Target, an FMN-binding domain-containing protein from Actinomycetes: MPGTGGSTSPSTSGSASRTVTGDAVDTRWGPVQVQLTVAGGKITDVQVVEYPANNGRDQEINAQALPVLVQETLSAQSARIDMVSGATVTSDGYIGSLQSALDRAGL

Starting nanobody, numbered sequentially along the chain: QVQLVESGGGLVQAGGSLRLSCAASGSISSNNLMGWYRQAPGKERELVAAIFSDGGTNYADSVKGRFTISRDNAKNTVYLQMNSLKPEDTAVYYCNFLDFTIRGNVLSVTTYWGKGTPVTVSS

Co-folded model of the target and the binder:
Amino acid sequence: MPGTGGSTSPSTSGSASRTVTGDAVDTRWGPVQVQLTVAGGKITDVQVVEYPANNGRDQEINAQALPVLVQETLSAQSARIDMVSGATVTSDGYIGSLQSALDRAGL
Amino acid sequence: QVQLVESGGGLVQAGGSLRLSCAASGSISSNNLMGWYRQAPGKERELVAAIFSDGGTNYADSVKGRFTISRDNAKNTVYLQMNSLKPEDTAVYYCNFLDFTIRGNVLSVTTYWGKGTPVTVSS
Repeated sequence: MPGTGGSTSPSTSGSASRTVTGDAVDTRWGPVQVQLTVAGGKITDVQVVEYPANNGRDQEINAQALPVLVQETLSAQSARIDMVSGATVTSDGYIGSLQSALDRAGL
Repeated sequence: QVQLVESGGGLVQAGGSLRLSCAASGSISSNNLMGWYRQAPGKERELVAAIFSDGGTNYADSVKGRFTISRDNAKNTVYLQMNSLKPEDTAVYYCNFLDFTIRGNVLSVTTYWGKGTPVTVSS
């Protein structure tokens, strides 16, 4: 049975859909790191792969702020988004990592 | 998997009102955001309003004071009351559902979109 282990023409990567991870941006509370899924020159998904969660209050604040930042990212399709009141440190880290990911994606 | 069903669009004269509805069905987490985006011809899709499962809201500046978002968690349905409509509100309105999963210091997002419901505001 030929061809069971070898393939010369695998699935596509790049222009169809791809995942691009931004720099982990250090903040005084810990790093923030964003990962994008990009297809057709558009951000189609955003994951926050690391954010500061040092205590229950910080966890609650960031858990409310990060979904807002993600929604703003999907709406704006850029890193030019509003910071979330009460979460400015995390917002800064998010935006920095997002911009890094956009730069790597060529957007 | 989540499915979204939109209704309530249509043609209305400037100054009028419409109410959009979007019902979500399927496996839905306790931490989610439902909302509305719109896209006019030749323009980028923009946020209109969003409401978290705990009731927190976010509105675009262009609709504040005219539009009200609400939700019925028992029906997993979001509503957009659009008052004082202007021709500039003409667009296809898309229901959006973001399902959030938090594990430690990681936030994962699954995104769902409705098929869109056209709204036309004539002068």

All structures and binding changes here were predicted by computation, not measured.

## Round 1: position 109

V109N was predicted to weaken binding. Val109, in the binder's CDR3, had rested against the target's helical Val70, whereas asparagine only grazed it and nearby Asp45, Val46 and Leu74. Contacts gained by the binder's Asn96 and Thr111 apparently did not repay the lost nonpolar packing. The starting nanobody remained the working design.

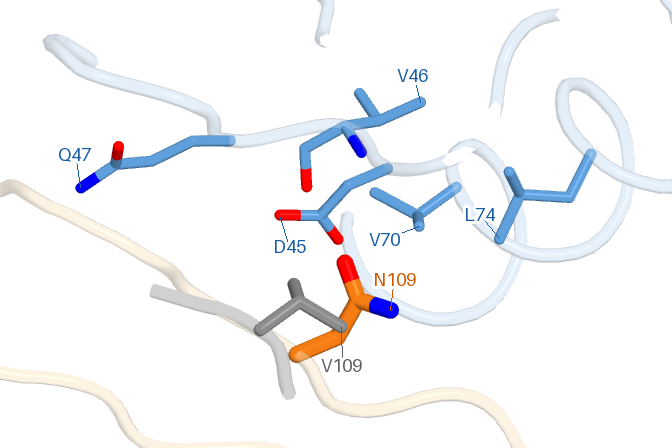
V109N, with the old side chain in gray, the new one in orange and target residues including Val46 and Val70 in blue. Each close-up shows one of several predicted models, with close polar atoms joined by dashes; the text goes by what most predictions agree on, which may be fewer bonds.

## Round 2: positions 52 and 107

With F52M+L107R, predicted binding was far weaker. CDR2's Phe52 had covered the target's Pro67 and Val68, while CDR3's Leu107 lay against target Val48 and Pro67. The variant could not be placed reliably. Losing an aromatic ring or bringing charge to this nonpolar surface could each have hurt.

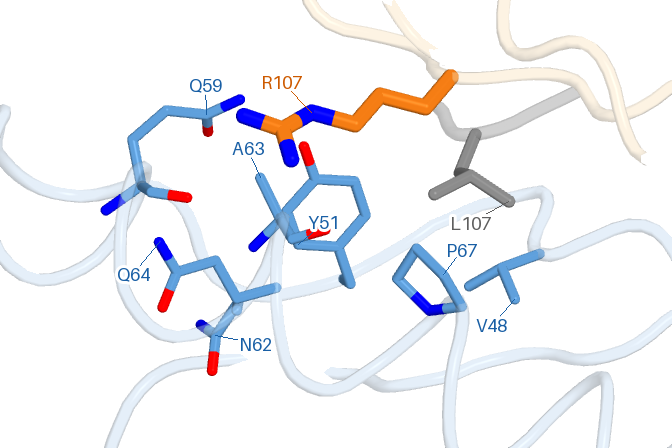
L107R laid onto the earlier pose, near target Val48, Ala63 and Pro67.

## Round 3: positions 33 and 106

L33S+V106N was predicted to strengthen binding and became the working design. In CDR3, Asn106 kept valine's contact with target Val49 and also met Gln47 on the same strand, forming a hydrogen bond. In CDR1, the smaller Ser33 largely withdrew from target Gln71, which binder Phe52 now contacted. Pairing two amides plausibly helped, though neither edit was tried alone.

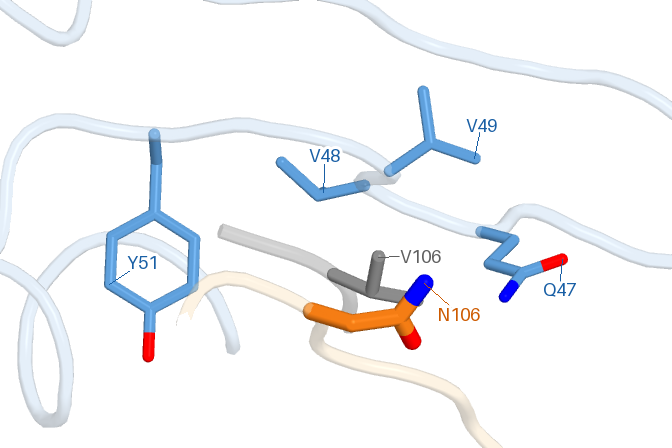
V106N beside target Gln47 and Val49, with the old binder laid onto the new pose.

## Round 4: positions 102, 105 and 107

I102L+N105L+L107R left predicted binding about the same and was not kept. The binder sat differently: CDR3 positions 102 and 105 gave up target Ala63 and Tyr51, respectively, and only brushed Ala53. Arg107 took over the backbone pairing with target Tyr51 and formed a salt bridge with Glu60, perhaps offsetting the loss of leucine's nonpolar contacts.

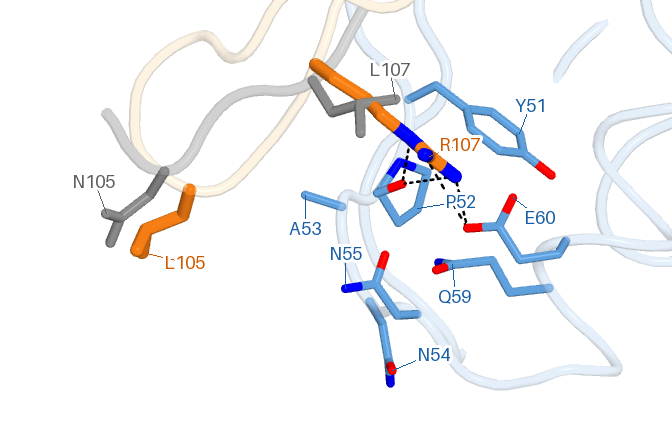
L107R and N105L near target Tyr51, Ala53 and Glu60, with the old binder laid onto the new pose.

## Round 5: positions 98, 102 and 107

Predicted binding was much weaker after L98M+I102L+L107I. These CDR3 residues had lined the target's helical surface, Leu98 at Gln71 and Leu74, Ile102 at Ala63, and Leu107 at Pro67. No dependable pose emerged. All three remained hydrophobic, which suggested that side-chain shape mattered at one or more of them.

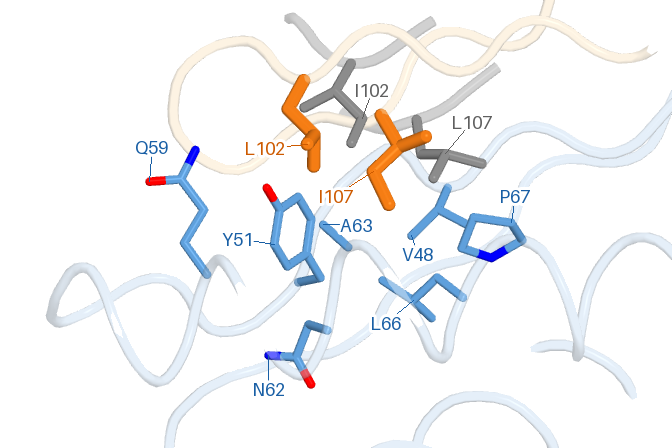
L107I and I102L with target Val48, Ala63 and Pro67.

## Round 6: positions 98 and 107

L98F+L107M was predicted to weaken binding greatly. A bulky ring replaced the leucine on target Gln71 and Leu74, and a flexible chain replaced the one spanning Val48 and Pro67. Either could have spoiled the fit, but the variant's position was too uncertain to tell.

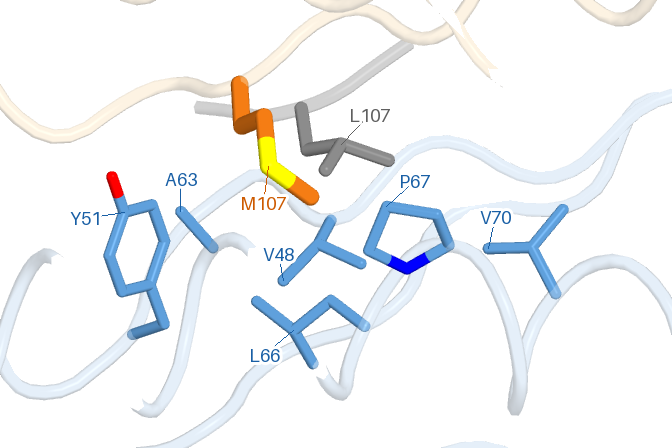
L107M among target Val48, Leu66, Pro67 and Val70.

## Round 7: positions 102 and 109

I102L+V109K gave far weaker predicted binding. The binder's Ile102 and Val109 had touched target Ala63 and Val70, respectively, and their replacements could not be located with confidence. A long, charged lysine seemed a poor match for Val70, although I102L may have contributed.

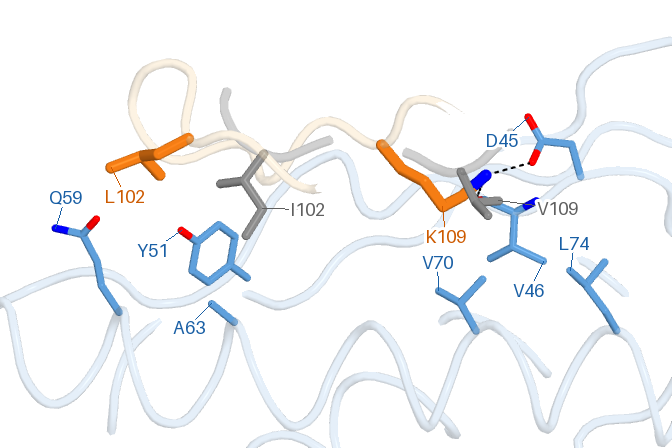
V109K and I102L with target Asp45, Ala63 and Val70.

## Round 8: position 105

For N105D, predicted binding was weaker. This CDR3 residue kept its backbone hydrogen bond to target Tyr51, but now carried a negative charge close to the target's Glu50. Repulsion was the likely cost, despite an added contact between binder Leu107 and target Leu66.

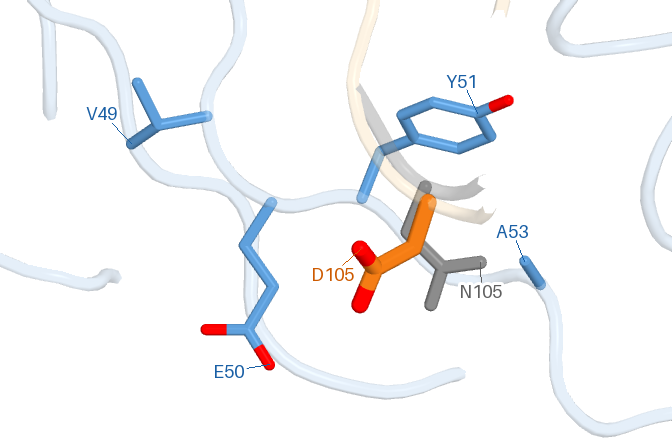
N105D next to target Glu50 and Tyr51.

## Round 9: position 109

V109T was predicted to strengthen binding and joined the working design. Threonine preserved valine's packing against target Val70 and added a hydrogen bond to the backbone of target Val46. Its valine-like branched shape probably let it supply a polar group while holding the contact that asparagine had mostly lost in round 1.

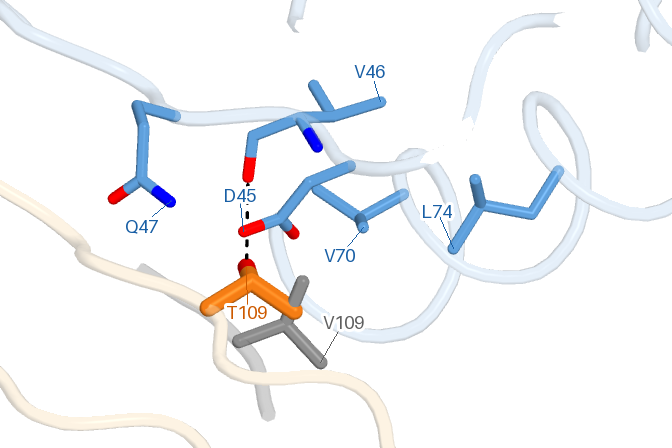
V109T with target Val46 and Val70.

## Round 10: positions 104, 105 and 109

G104R+N105S+T109I made predicted binding much weaker, and no reliable pose was found. Binder Gly104 had only skimmed target Tyr51 and Gln59, while Asn105 paired with Tyr51's backbone. Isoleucine lacked the hydroxyl that Thr109 offered target Val46, and replacing glycine may have strained CDR3, but these effects could not be separated.

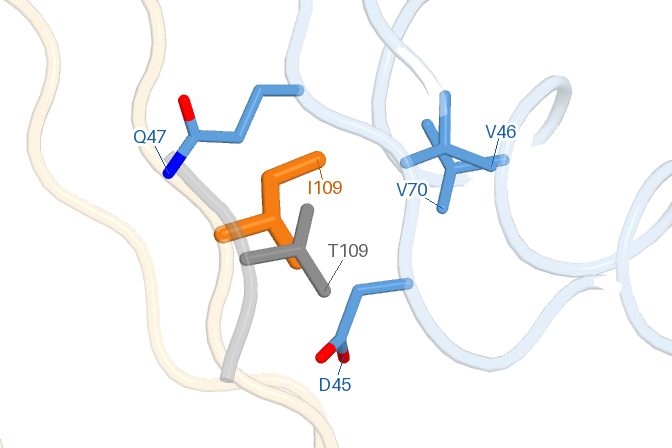
T109I near target Val46, Gln47 and Val70.

## Round 11: position 107

On its own, L107R was predicted to weaken binding sharply. Leu107 had tied CDR3 to both a strand and a helix of the target, pairing backbones with Val48 and laying its side chain on Val48 and Pro67. The arginine variant had no trustworthy placement, consistent with a charged group being unsuited to that nonpolar site.

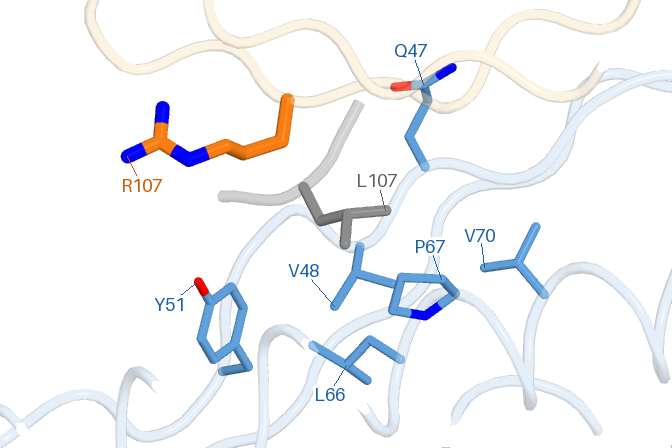
L107R laid onto the earlier pose, among target Val48, Leu66 and Pro67.

## Round 12: positions 33 and 100

Predicted binding was far weaker with S33R+F100L. CDR1's Ser33 had been in light contact with target Gln71, and CDR3's Phe100 had covered Pro67 and Val70. Arginine might have crowded the first site, or leucine underfilled the second; the modelled complex was too uncertain to say.

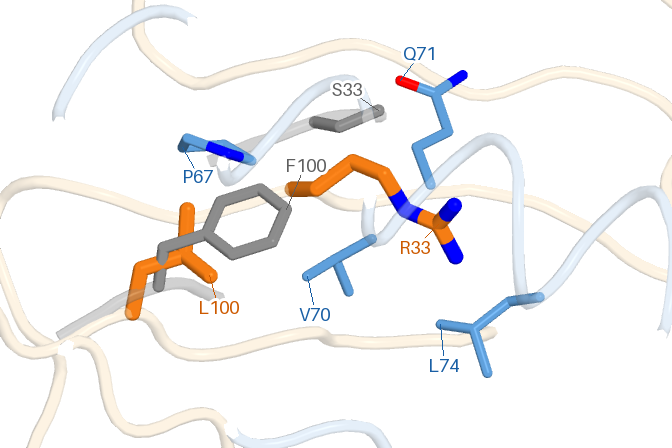
F100L and S33R with target Pro67, Val70 and Gln71.

## Round 13: positions 54, 58 and 103

D54N+N58L+R103G gave stronger predicted binding, and all three edits entered the working design. In CDR2, Asn54 shed a charge and just reached target Gln64, while Leu58 exchanged a hydrogen bond to target Gln71 for packing against it. Gln71 gained hydrogen bonds from the binder's Ser33 and Tyr37.

In CDR3, Arg103 had made no consistent contact, but Gly103 bonded through its backbone to target Tyr51, and Leu107 also reached target Leu66. A more pliable loop and a better-enclosed Gln71 were both plausible causes, with no single edit isolated.

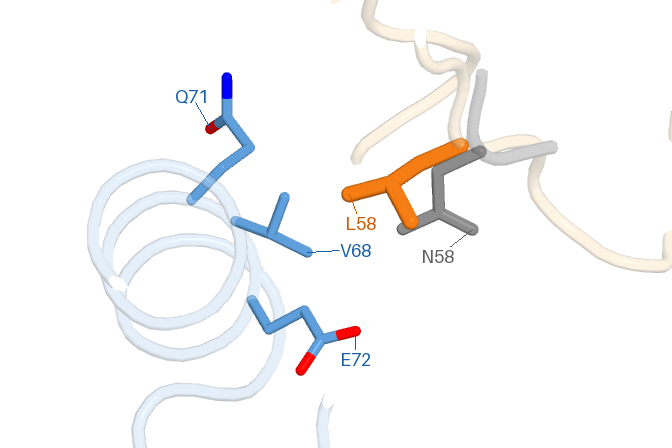
N58L beside target Val68, Gln71 and Glu72.

## Round 14: position 100

F100P was predicted to weaken binding severely. The phenylalanine ring had spread over target Pro67 and Val70, whereas proline scarcely reached Pro67. Binder Leu58 also lost its packing on target Gln71. Proline probably removed needed nonpolar surface, and its constrained backbone may have reshaped CDR3.

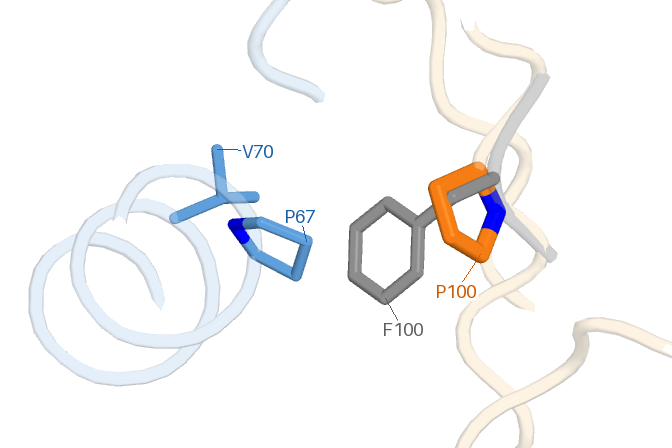
F100P facing target Pro67 and Val70.

## Round 15: positions 100, 104 and 107

After F100D+G104Y+L107F, predicted binding was much weaker. Tyr104 made hydrogen bonds to target Tyr51, Ala53 and Gln59, and Phe107 added target Val70 to leucine's contacts. However, Asp100 gave up nearly all the packing on target Pro67 and Val70, and binder Thr109 lost a backbone hydrogen bond to target Gln47. Given round 14, losing Phe100 may have outweighed the gains.

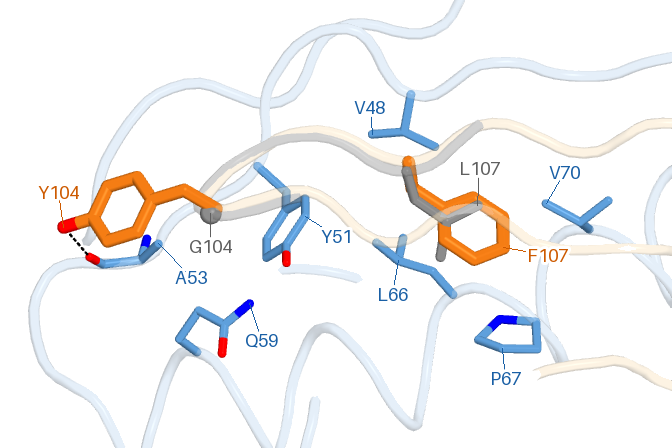
L107F and G104Y with target Val48, Tyr51, Gln59 and Val70.

## Round 16: positions 108 and 109

S108D+T109Q led to far weaker predicted binding and an unresolved pose. Binder Ser108 had only grazed target Gln47, but Thr109 had hydrogen-bonded to both Val46 and Gln47. Glutamine may have been too long for that arrangement, or the new aspartate unwelcome beside a target strand carrying Asp45.

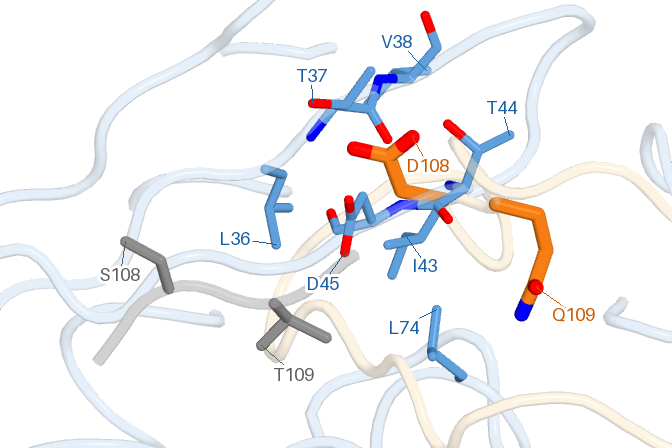
T109Q and S108D laid onto the earlier pose, with target Thr44, Asp45 and Leu74.

## Round 17: positions 108, 109 and 111

S108D+T109V+T111R was predicted to weaken binding greatly. The edits removed two CDR3 threonines that had hydrogen-bonded to the target strand, Thr109 at Val46 and Gln47, and Thr111 at Asp45. Arginine could in principle pair with Asp45, but no credible pose supported this. S108D, shared with round 16, was also a possible cause.

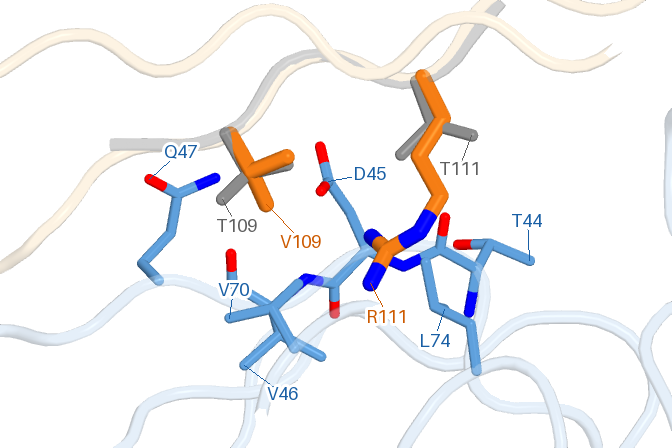
T109V and T111R laid onto the earlier pose, near target Asp45, Val46 and Gln47.

## Round 18: position 98

With L98F alone, predicted binding was far weaker. Leu98 had sat against target Gln71 and Leu74, whereas Phe98 met Gln64, Pro67 and Val68 in a different binding pose. The shift suggested that the original site could not accommodate the ring, which may also have mattered in round 6.

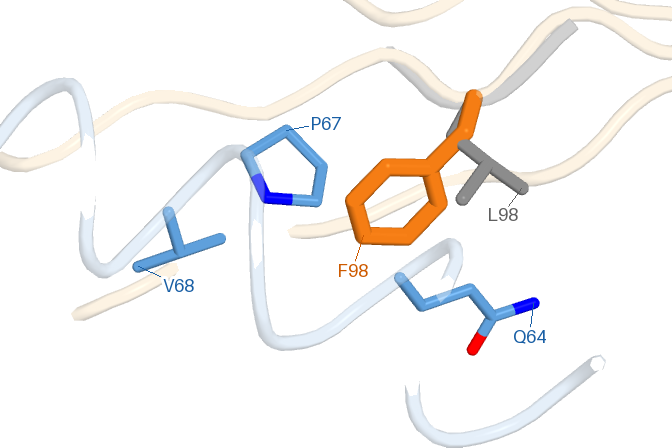
L98F with target Gln64, Pro67 and Val68, the old binder laid onto the new pose.

## The resulting design

The best design came from round 13 and carried L33S+D54N+N58L+R103G+V106N+V109T. Its predicted binding was far stronger than the starting nanobody's, and its interface was modelled with confidence.

Final sequence: QVQLVESGGGLVQAGGSLRLSCAASGSISSNNSMGWYRQAPGKERELVAAIFSNGGTLYADSVKGRFTISRDNAKNTVYLQMNSLKPEDTAVYYCNFLDFTIGGNNLSTTTYWGKGTPVTVSS

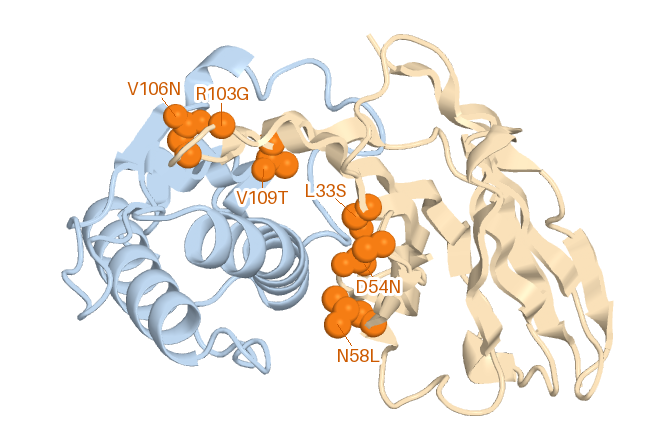
The whole final complex, with the target pale blue, the binder pale orange and side chains changed from the start as orange spheres.

## What the target wanted

The predictions favored closely fitting hydrophobic residues along the target's helical surface from Ala63 to Leu74. Single edits supported the binder's Leu98, Phe100 and Leu107; Phe52 and Ile102 also lay there but were changed only in combinations. Target Gln71 was surrounded by hydrogen bonds from binder Ser33, Tyr37 and Asn96, and by packing from Phe52, Leu58 and Leu98.

Along target Asp45 to Tyr51, the predictions favored backbone hydrogen bonds from CDR3 positions 103, 105, 107 and 109, together with small, neutral polar side chains: Asn105, Asn106, Thr111 and, most clearly, Thr109.

They argued against a negative charge at binder position 105, an aromatic ring at 98, losing the ring at 100, arginine at 107 and asparagine at 109. Even hydrophobic swaps could sharply weaken predicted binding, and new contacts did not reliably make up for disturbing the nonpolar core.